# Variants of a minibinder against a Parabacteroides HU family protein

The target was an HU family DNA-binding protein from Parabacteroides. Its site combined a largely hydrophobic helical surface with adjoining strands and loops.

Target sequence: MNKTDLVNALAEKMGIPQYKSRQFLNAFQDVLKDSLGQEAIVLQGFGTFEPWKQTERQGRNPRTGIPCMIEARTSVKFKPGKFLLKALNTHDK

Starting design, a helical minibinder of 84 residues: QSPSAKRNIRRMARVVALAFAAMMGISMLKDIGDPKSKESKKLKRKTLRKLRTARRLAKLLIKKKGGAAQFFYEFNDAAIKKLQ

Modelled complex:
Amino acid sequence: MNKTDLVNALAEKMGIPQYKSRQFLNAFQDVLKDSLGQEAIVLQGFGTFEPWKQTERQGRNPRTGIPCMIEARTSVKFKPGKFLLKALNTHDK
Amino acid sequence: QSPSAKRNIRRMARVVALAFAAMMGISMLKDIGDPKSKESKKLKRKTLRKLRTARRLAKLLIKKKGGAAQFFYEFNDAAIKKLQ
């Protein structure tokens, strides 16, 4: 499922035009992009997007063994909530 | 960076979270199918509360966060009018 497929599915679920669903997803992504460097995004019952900051550190190339610097970066973890986990692990859906 | 800017970032994240939860509520209301049940009426009240809170917070942020806040203000407002 790509972004366009998701836009269409959400539009159907919410009963709104597809362009409004796309605007929602664009705004949602913009807020996540602006916020996740500093703040977790908690979608109650569904899960949490949590920033994961990794500082610059020395490592090595696993193919060559030569020392190299691993750049500082911010990544994102998604922690599923109980409602989502129950939905994914229910045999009779 | 400033305390005010950090507060506004947290508020916008809350707007998004509330809008998402409200849309899940709307979808669940469609799945239940019986608008007169106690379950449907309770879910509708909870969903409207989330939409109204998100609309209010988004309105406070329009001058600070611009287009995204304006979008969520209008989106939640339209959803309230359709659902209530």

All structures and outcomes were computed, not measured in an assay. Each binder mutant was made from and compared with the working design, the best variant up to that point.

## K82S

Binder Lys82, in helix 3, hydrogen-bonded to the backbone of target Gly15. Swapping in serine gave a weaker predicted binder, and lysine was retained. The mutant could not be placed reliably on the target; serine was probably too short to reach that loop.

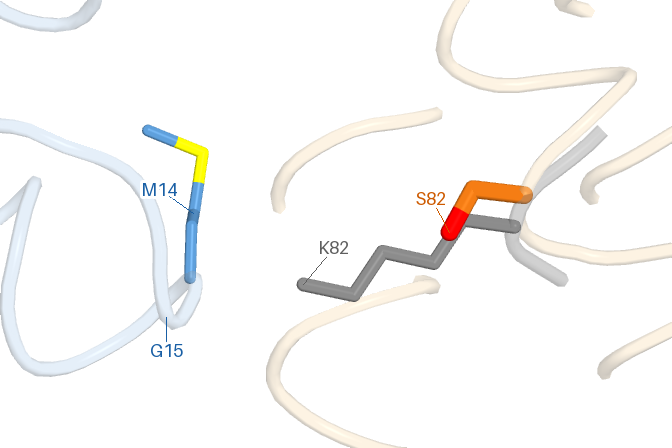
K82S near target Met14 and Gly15, with the old side chain gray, the new one orange and target residues blue. In every panel, a dashed line is a polar contact in that particular model; the text follows the consensus of the predictions, so the two can differ.

## A21E

Binder Ala21, in helix 1, had no consistent target contact. A21E was computed to be positive for binding and entered the working design. Glutamate lay against target Leu43 and Gln44 and hydrogen-bonded to the Gln44 backbone, plausibly anchoring the helix where alanine could not reach. Elsewhere, binder Arg10 gained a salt bridge to target Glu39, while binder Phe71 lost contact with target Ala27.

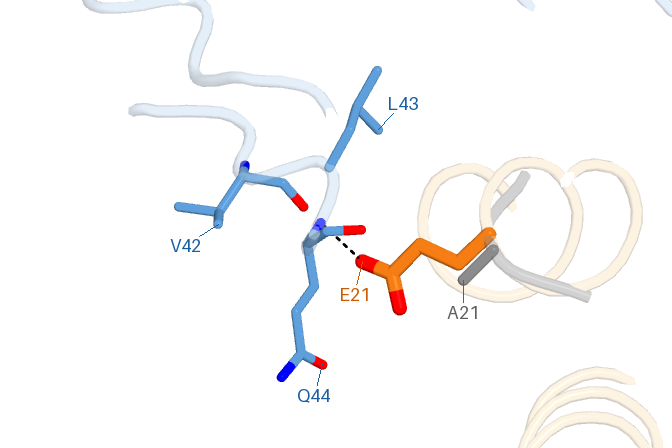
A21E with target Val42, Leu43 and Gln44.

## A17K

Binder Ala17, in helix 1, grazed target Val42 and Leu43. For this binder, A17K was predicted to hinder binding and was dropped. Lysine contacted both residues and hydrogen-bonded to the Val42 backbone. The cost of confining a long, charged side chain against a hydrophobic strand may have outweighed these contacts.

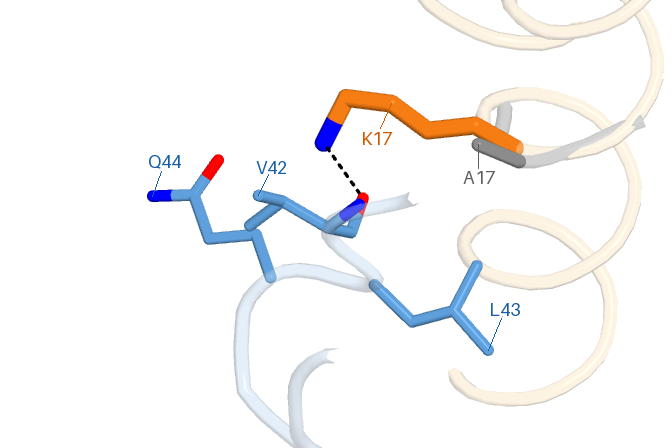
A17K with target Val42, Leu43 and Gln44.

## A17M + K30I

In binder helix 1, Ala17 lightly touched target Val42 and Leu43, and Lys30 hydrogen-bonded to the backbone of target Lys13. Here A17M + K30I sharply lowered predicted binding, and neither was kept. No reliable bound arrangement emerged. Methionine may have crowded the strand, and an isoleucine side chain cannot hydrogen-bond, but the two effects were not separated.

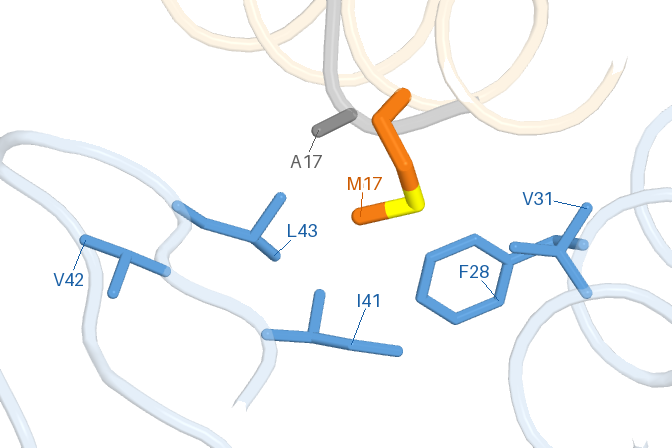
A17M with target Phe28, Val31, Ile41, Val42 and Leu43.

## M28Y

Binder Met28, in helix 1, rested against target Phe83. Swapping in tyrosine left an about equally good predicted binder, so methionine stayed. Tyrosine made no persistent target contact, suggesting that the original interaction contributed little.

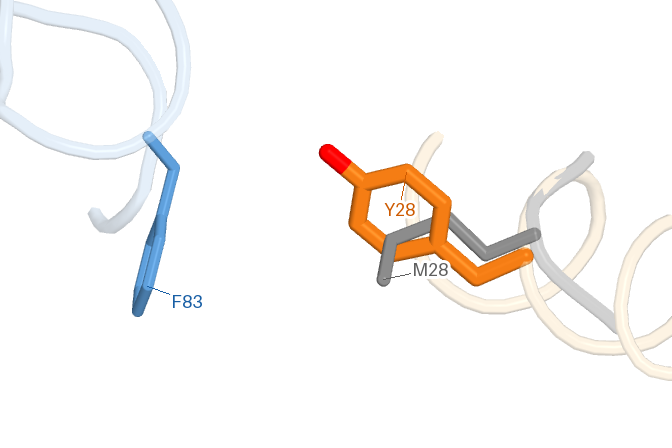
M28Y beside target Phe83.

## V16A

Binder Val16, in helix 1, sat against target Phe28 and Val31. V16A was computed to be strongly positive for binding and was carried forward. Alanine kept both partners, while binder Ala19 gained contact with target Phe24 and binder Phe71 regained target Ala27. The smaller side chain, which also favors helices, probably let the binder settle closer.

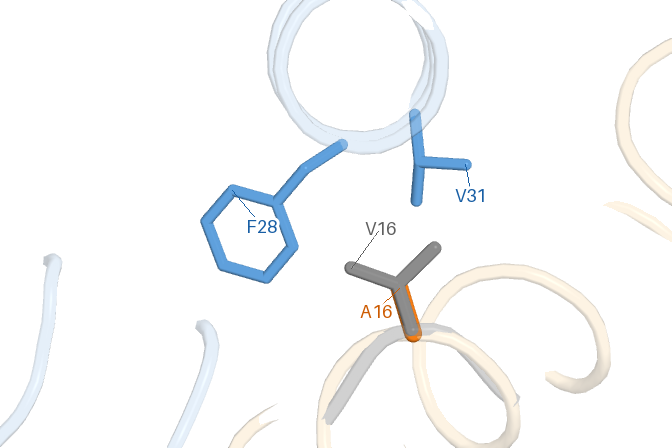
V16A with target Phe28 and Val31.

## I9R

Binder Ile9, early in helix 1, touched target Ser35. For this binder, I9R was modelled as binding-neutral and was not adopted. Arginine contacted and hydrogen-bonded to target Gln38 and formed a salt bridge with target Glu39. These polar interactions may only have repaid the cost of displacing water.

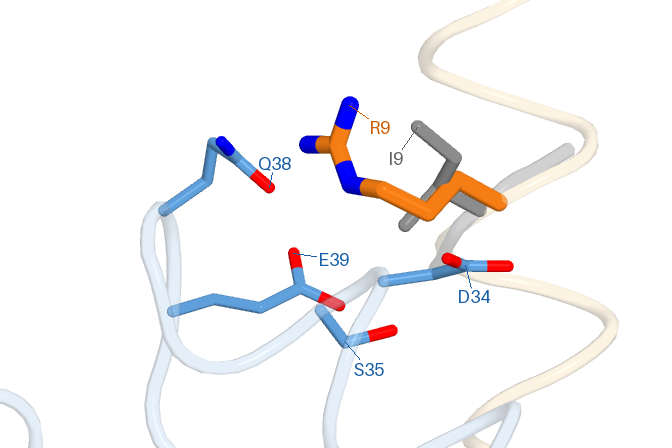
I9R with target Asp34, Ser35, Gln38 and Glu39.

## F72W

Binder Phe72, in helix 3, lay against target Phe24 and Ala27. Here F72W kept predicted binding steady, and phenylalanine remained. Tryptophan additionally reached target Phe28 and Val31, but binder Ala19 and Met23 lost contact with target Phe24 and Leu10, respectively. The larger ring apparently traded one set of contacts for another.

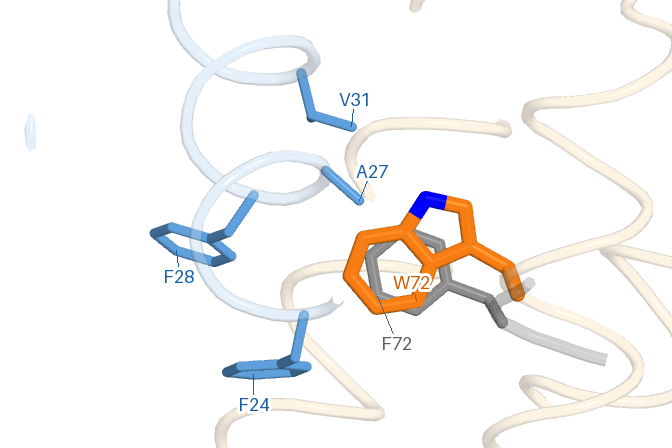
F72W with target Phe24, Ala27, Phe28 and Val31.

## K30T + F75W

Binder Lys30 bonded to the backbone of target Lys13, and binder Phe75, in helix 3, contacted target Ile16 and Phe24. Swapping in K30T + F75W gave a comparable predicted binder, and the working design stood. Threonine lost the target contact, whereas tryptophan kept both partners. The hydrogen bond therefore seemed dispensable, unless tryptophan compensated for it.

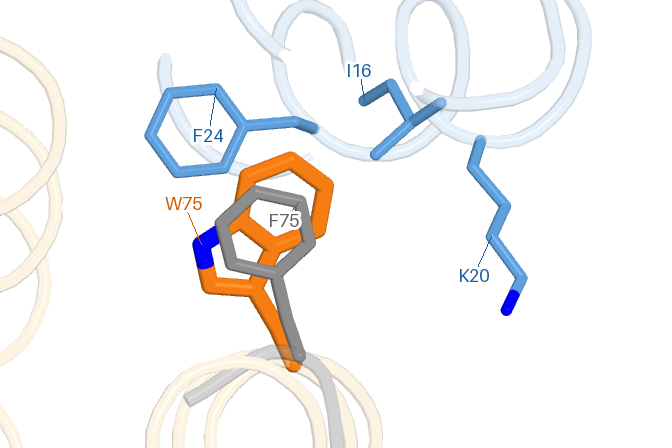
F75W with target Ile16, Lys20 and Phe24.

## I26M + F71V

Binder Ile26, in helix 1, touched target Met14; binder Phe71, in helix 3, covered target Gln23, Phe24 and Ala27. I26M + F71V was computed to be flat for binding and was set aside. Methionine preserved its contact, while valine lost target Phe24. New contacts from binder Ala68 to target Ala27 and binder Phe72 to target Val31 may have offset that loss.

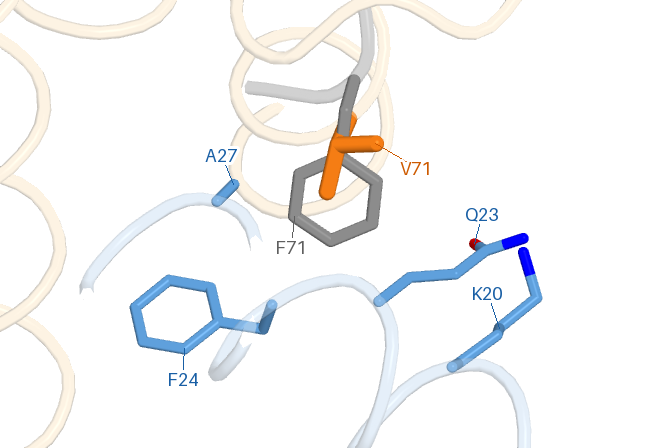
F71V with target Lys20, Gln23, Phe24 and Ala27.

## M23I

Binder Met23, in helix 1, nestled among target Leu10, Met14 and Phe24. For this binder, M23I was predicted to be neutral and was not retained. Isoleucine reached the same residues, suggesting that this patch accepted another hydrophobic side chain of similar size.

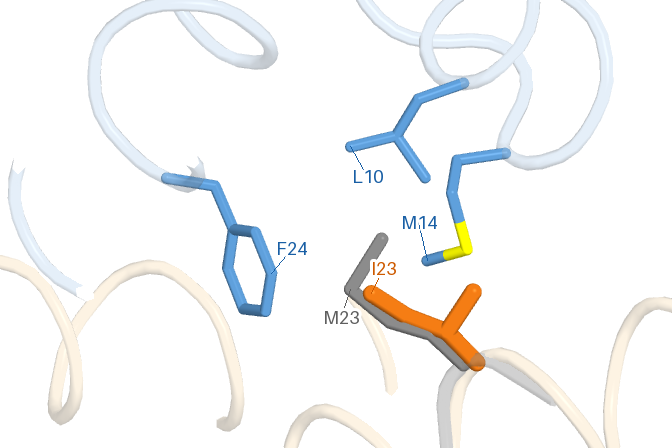
M23I with target Leu10, Met14 and Phe24.

## M28A

Binder Met28 still contacted target Phe83. Here M28A left predicted binding essentially unchanged, and methionine again stayed. That contact disappeared, as did the bond from binder Lys82 to target Gly15, while binder Ser27 met target Lys13. As with tyrosine, the result implied a minor role for this position.

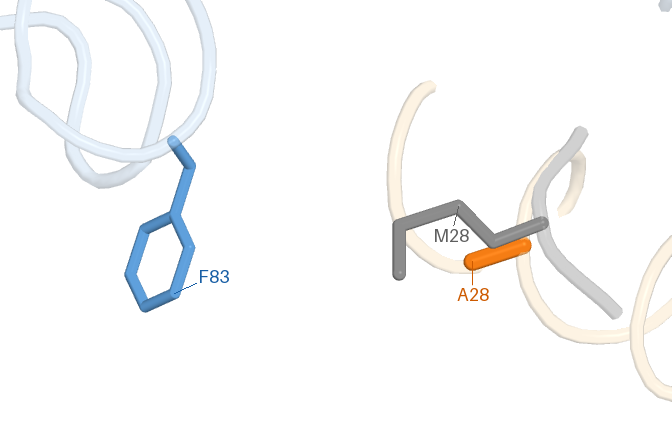
M28A beside target Phe83.

## R10K + R55K

Binder Arg10, in helix 1, formed a salt bridge with target Glu39; binder Arg55, in helix 2, had no stable target contact. Swapping in both lysines produced an equivalent predicted binder, and neither was adopted. Binder Lys10 touched target Glu39 without the bridge, and binder Lys55 stayed unengaged, suggesting that the bridge was not essential.

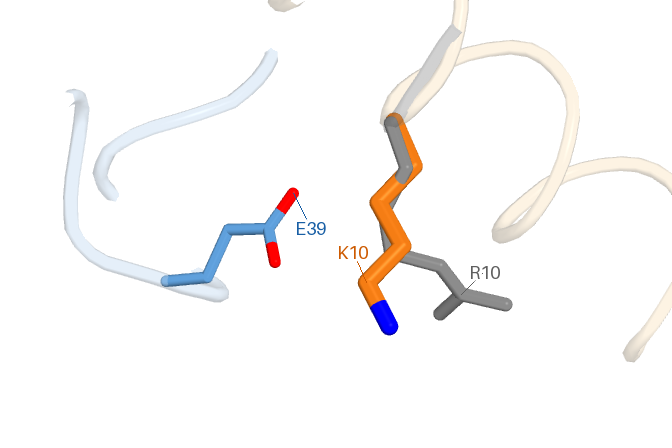
R10K beside target Glu39.

## A19T + A79L

Binder Ala19, in helix 1, touched target Phe24, while binder Ala79, in helix 3, lacked a lasting contact. A19T + A79L was computed to be positive for binding, and both joined the working design. Threonine kept target Phe24, and leucine brushed target Ile16. Binder Ile9 and Phe72 also gained target Asp34 and Val31, respectively. The larger side chains may have improved the fit, but neither could be credited alone.

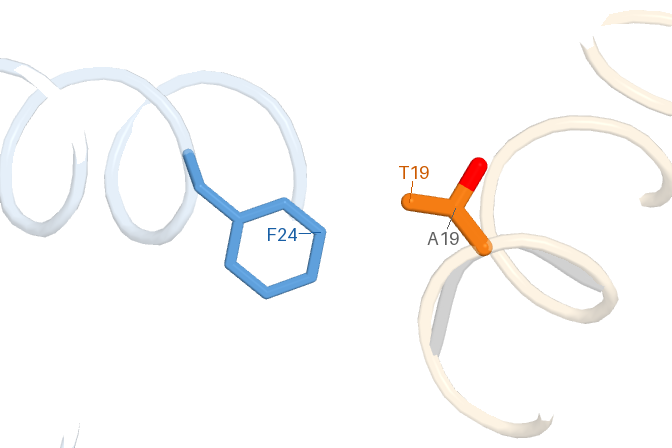
A19T beside target Phe24.

## F71Q

Binder Phe71 lay across target Gln23, Phe24 and Ala27. For this binder, F71Q hindered predicted binding and was rejected. Glutamine lost target Phe24, but so had valine in the neutral I26M + F71V mutant. Polarity was thus a likelier cause than that lost contact, although the two mutants also differed elsewhere.

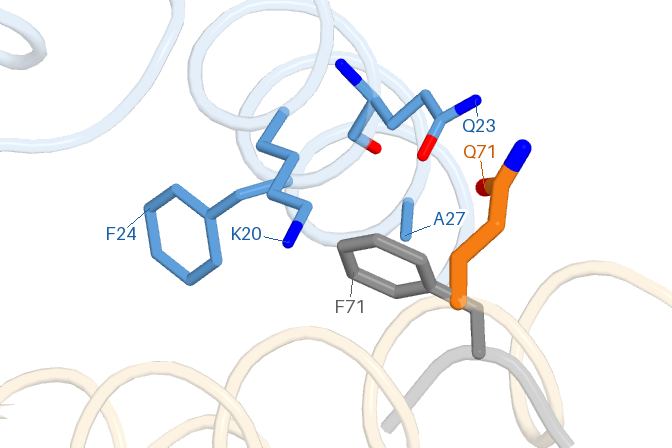
F71Q with target Lys20, Gln23, Phe24 and Ala27.

## E21Q + M23V

Binder Glu21 engaged target Leu43 and Gln44, and binder Met23 contacted target Leu10, Met14 and Phe24. Here E21Q + M23V lowered predicted binding and was discarded. Glutamine touched only target Gln44, without the backbone hydrogen bond, and the shorter valine reached only target Met14. Either loss, or both, could have been responsible.

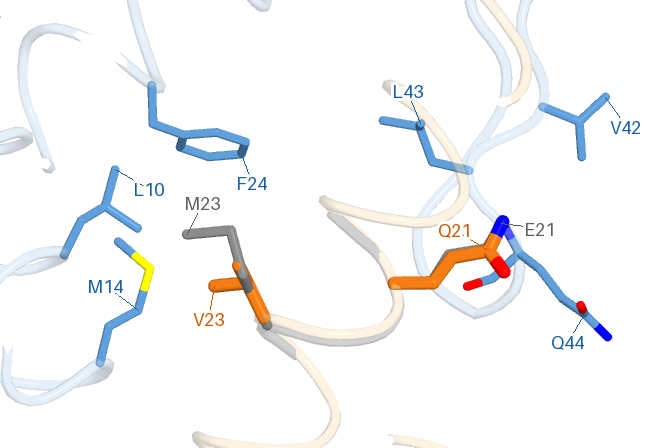
E21Q + M23V with target Leu10, Met14, Phe24, Val42, Leu43 and Gln44.

## V16A + A19T + A21E + A79L

The best design overall carried these four mutations. It was predicted to bind far better than the start, through a confidently modelled interface.

Final sequence: QSPSAKRNIRRMARVAALTFEAMMGISMLKDIGDPKSKESKKLKRKTLRKLRTARRLAKLLIKKKGGAAQFFYEFNDALIKKLQ

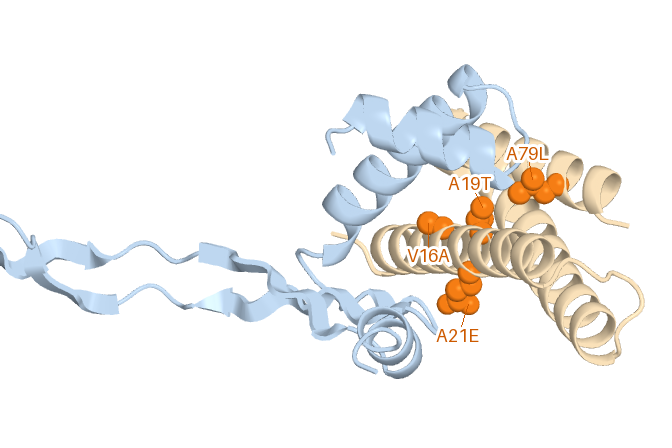
The final complex, with the target pale blue, the binder pale orange and side chains differing from the start as orange spheres.

The predictions favored a hydrophobic face built from binder Met12, Phe20, Met23 and Ile26 in helix 1 and Phe71, Phe72 and Phe75 in helix 3, covering the surface around target Phe24 and Phe28. The clearest individual preferences were a small alanine at binder position 16 and a glutamate at 21 that reached the backbone of target Gln44. Binder Thr19 and Leu79 were favored as a pair, and lysine was preferred to serine at 82. Hydrophobic alternatives were tolerated at binder positions 23, 26, 71, 72 and 75, some only tested in pairs.

The predictions argued against lysine, and possibly any bulky residue, at binder position 17, against polar glutamine at 71, and against combining glutamine at 21 with a short valine at 23. Extra polar contacts from binder position 9 brought no computed gain, so close fit appeared to matter more than simply adding contacts.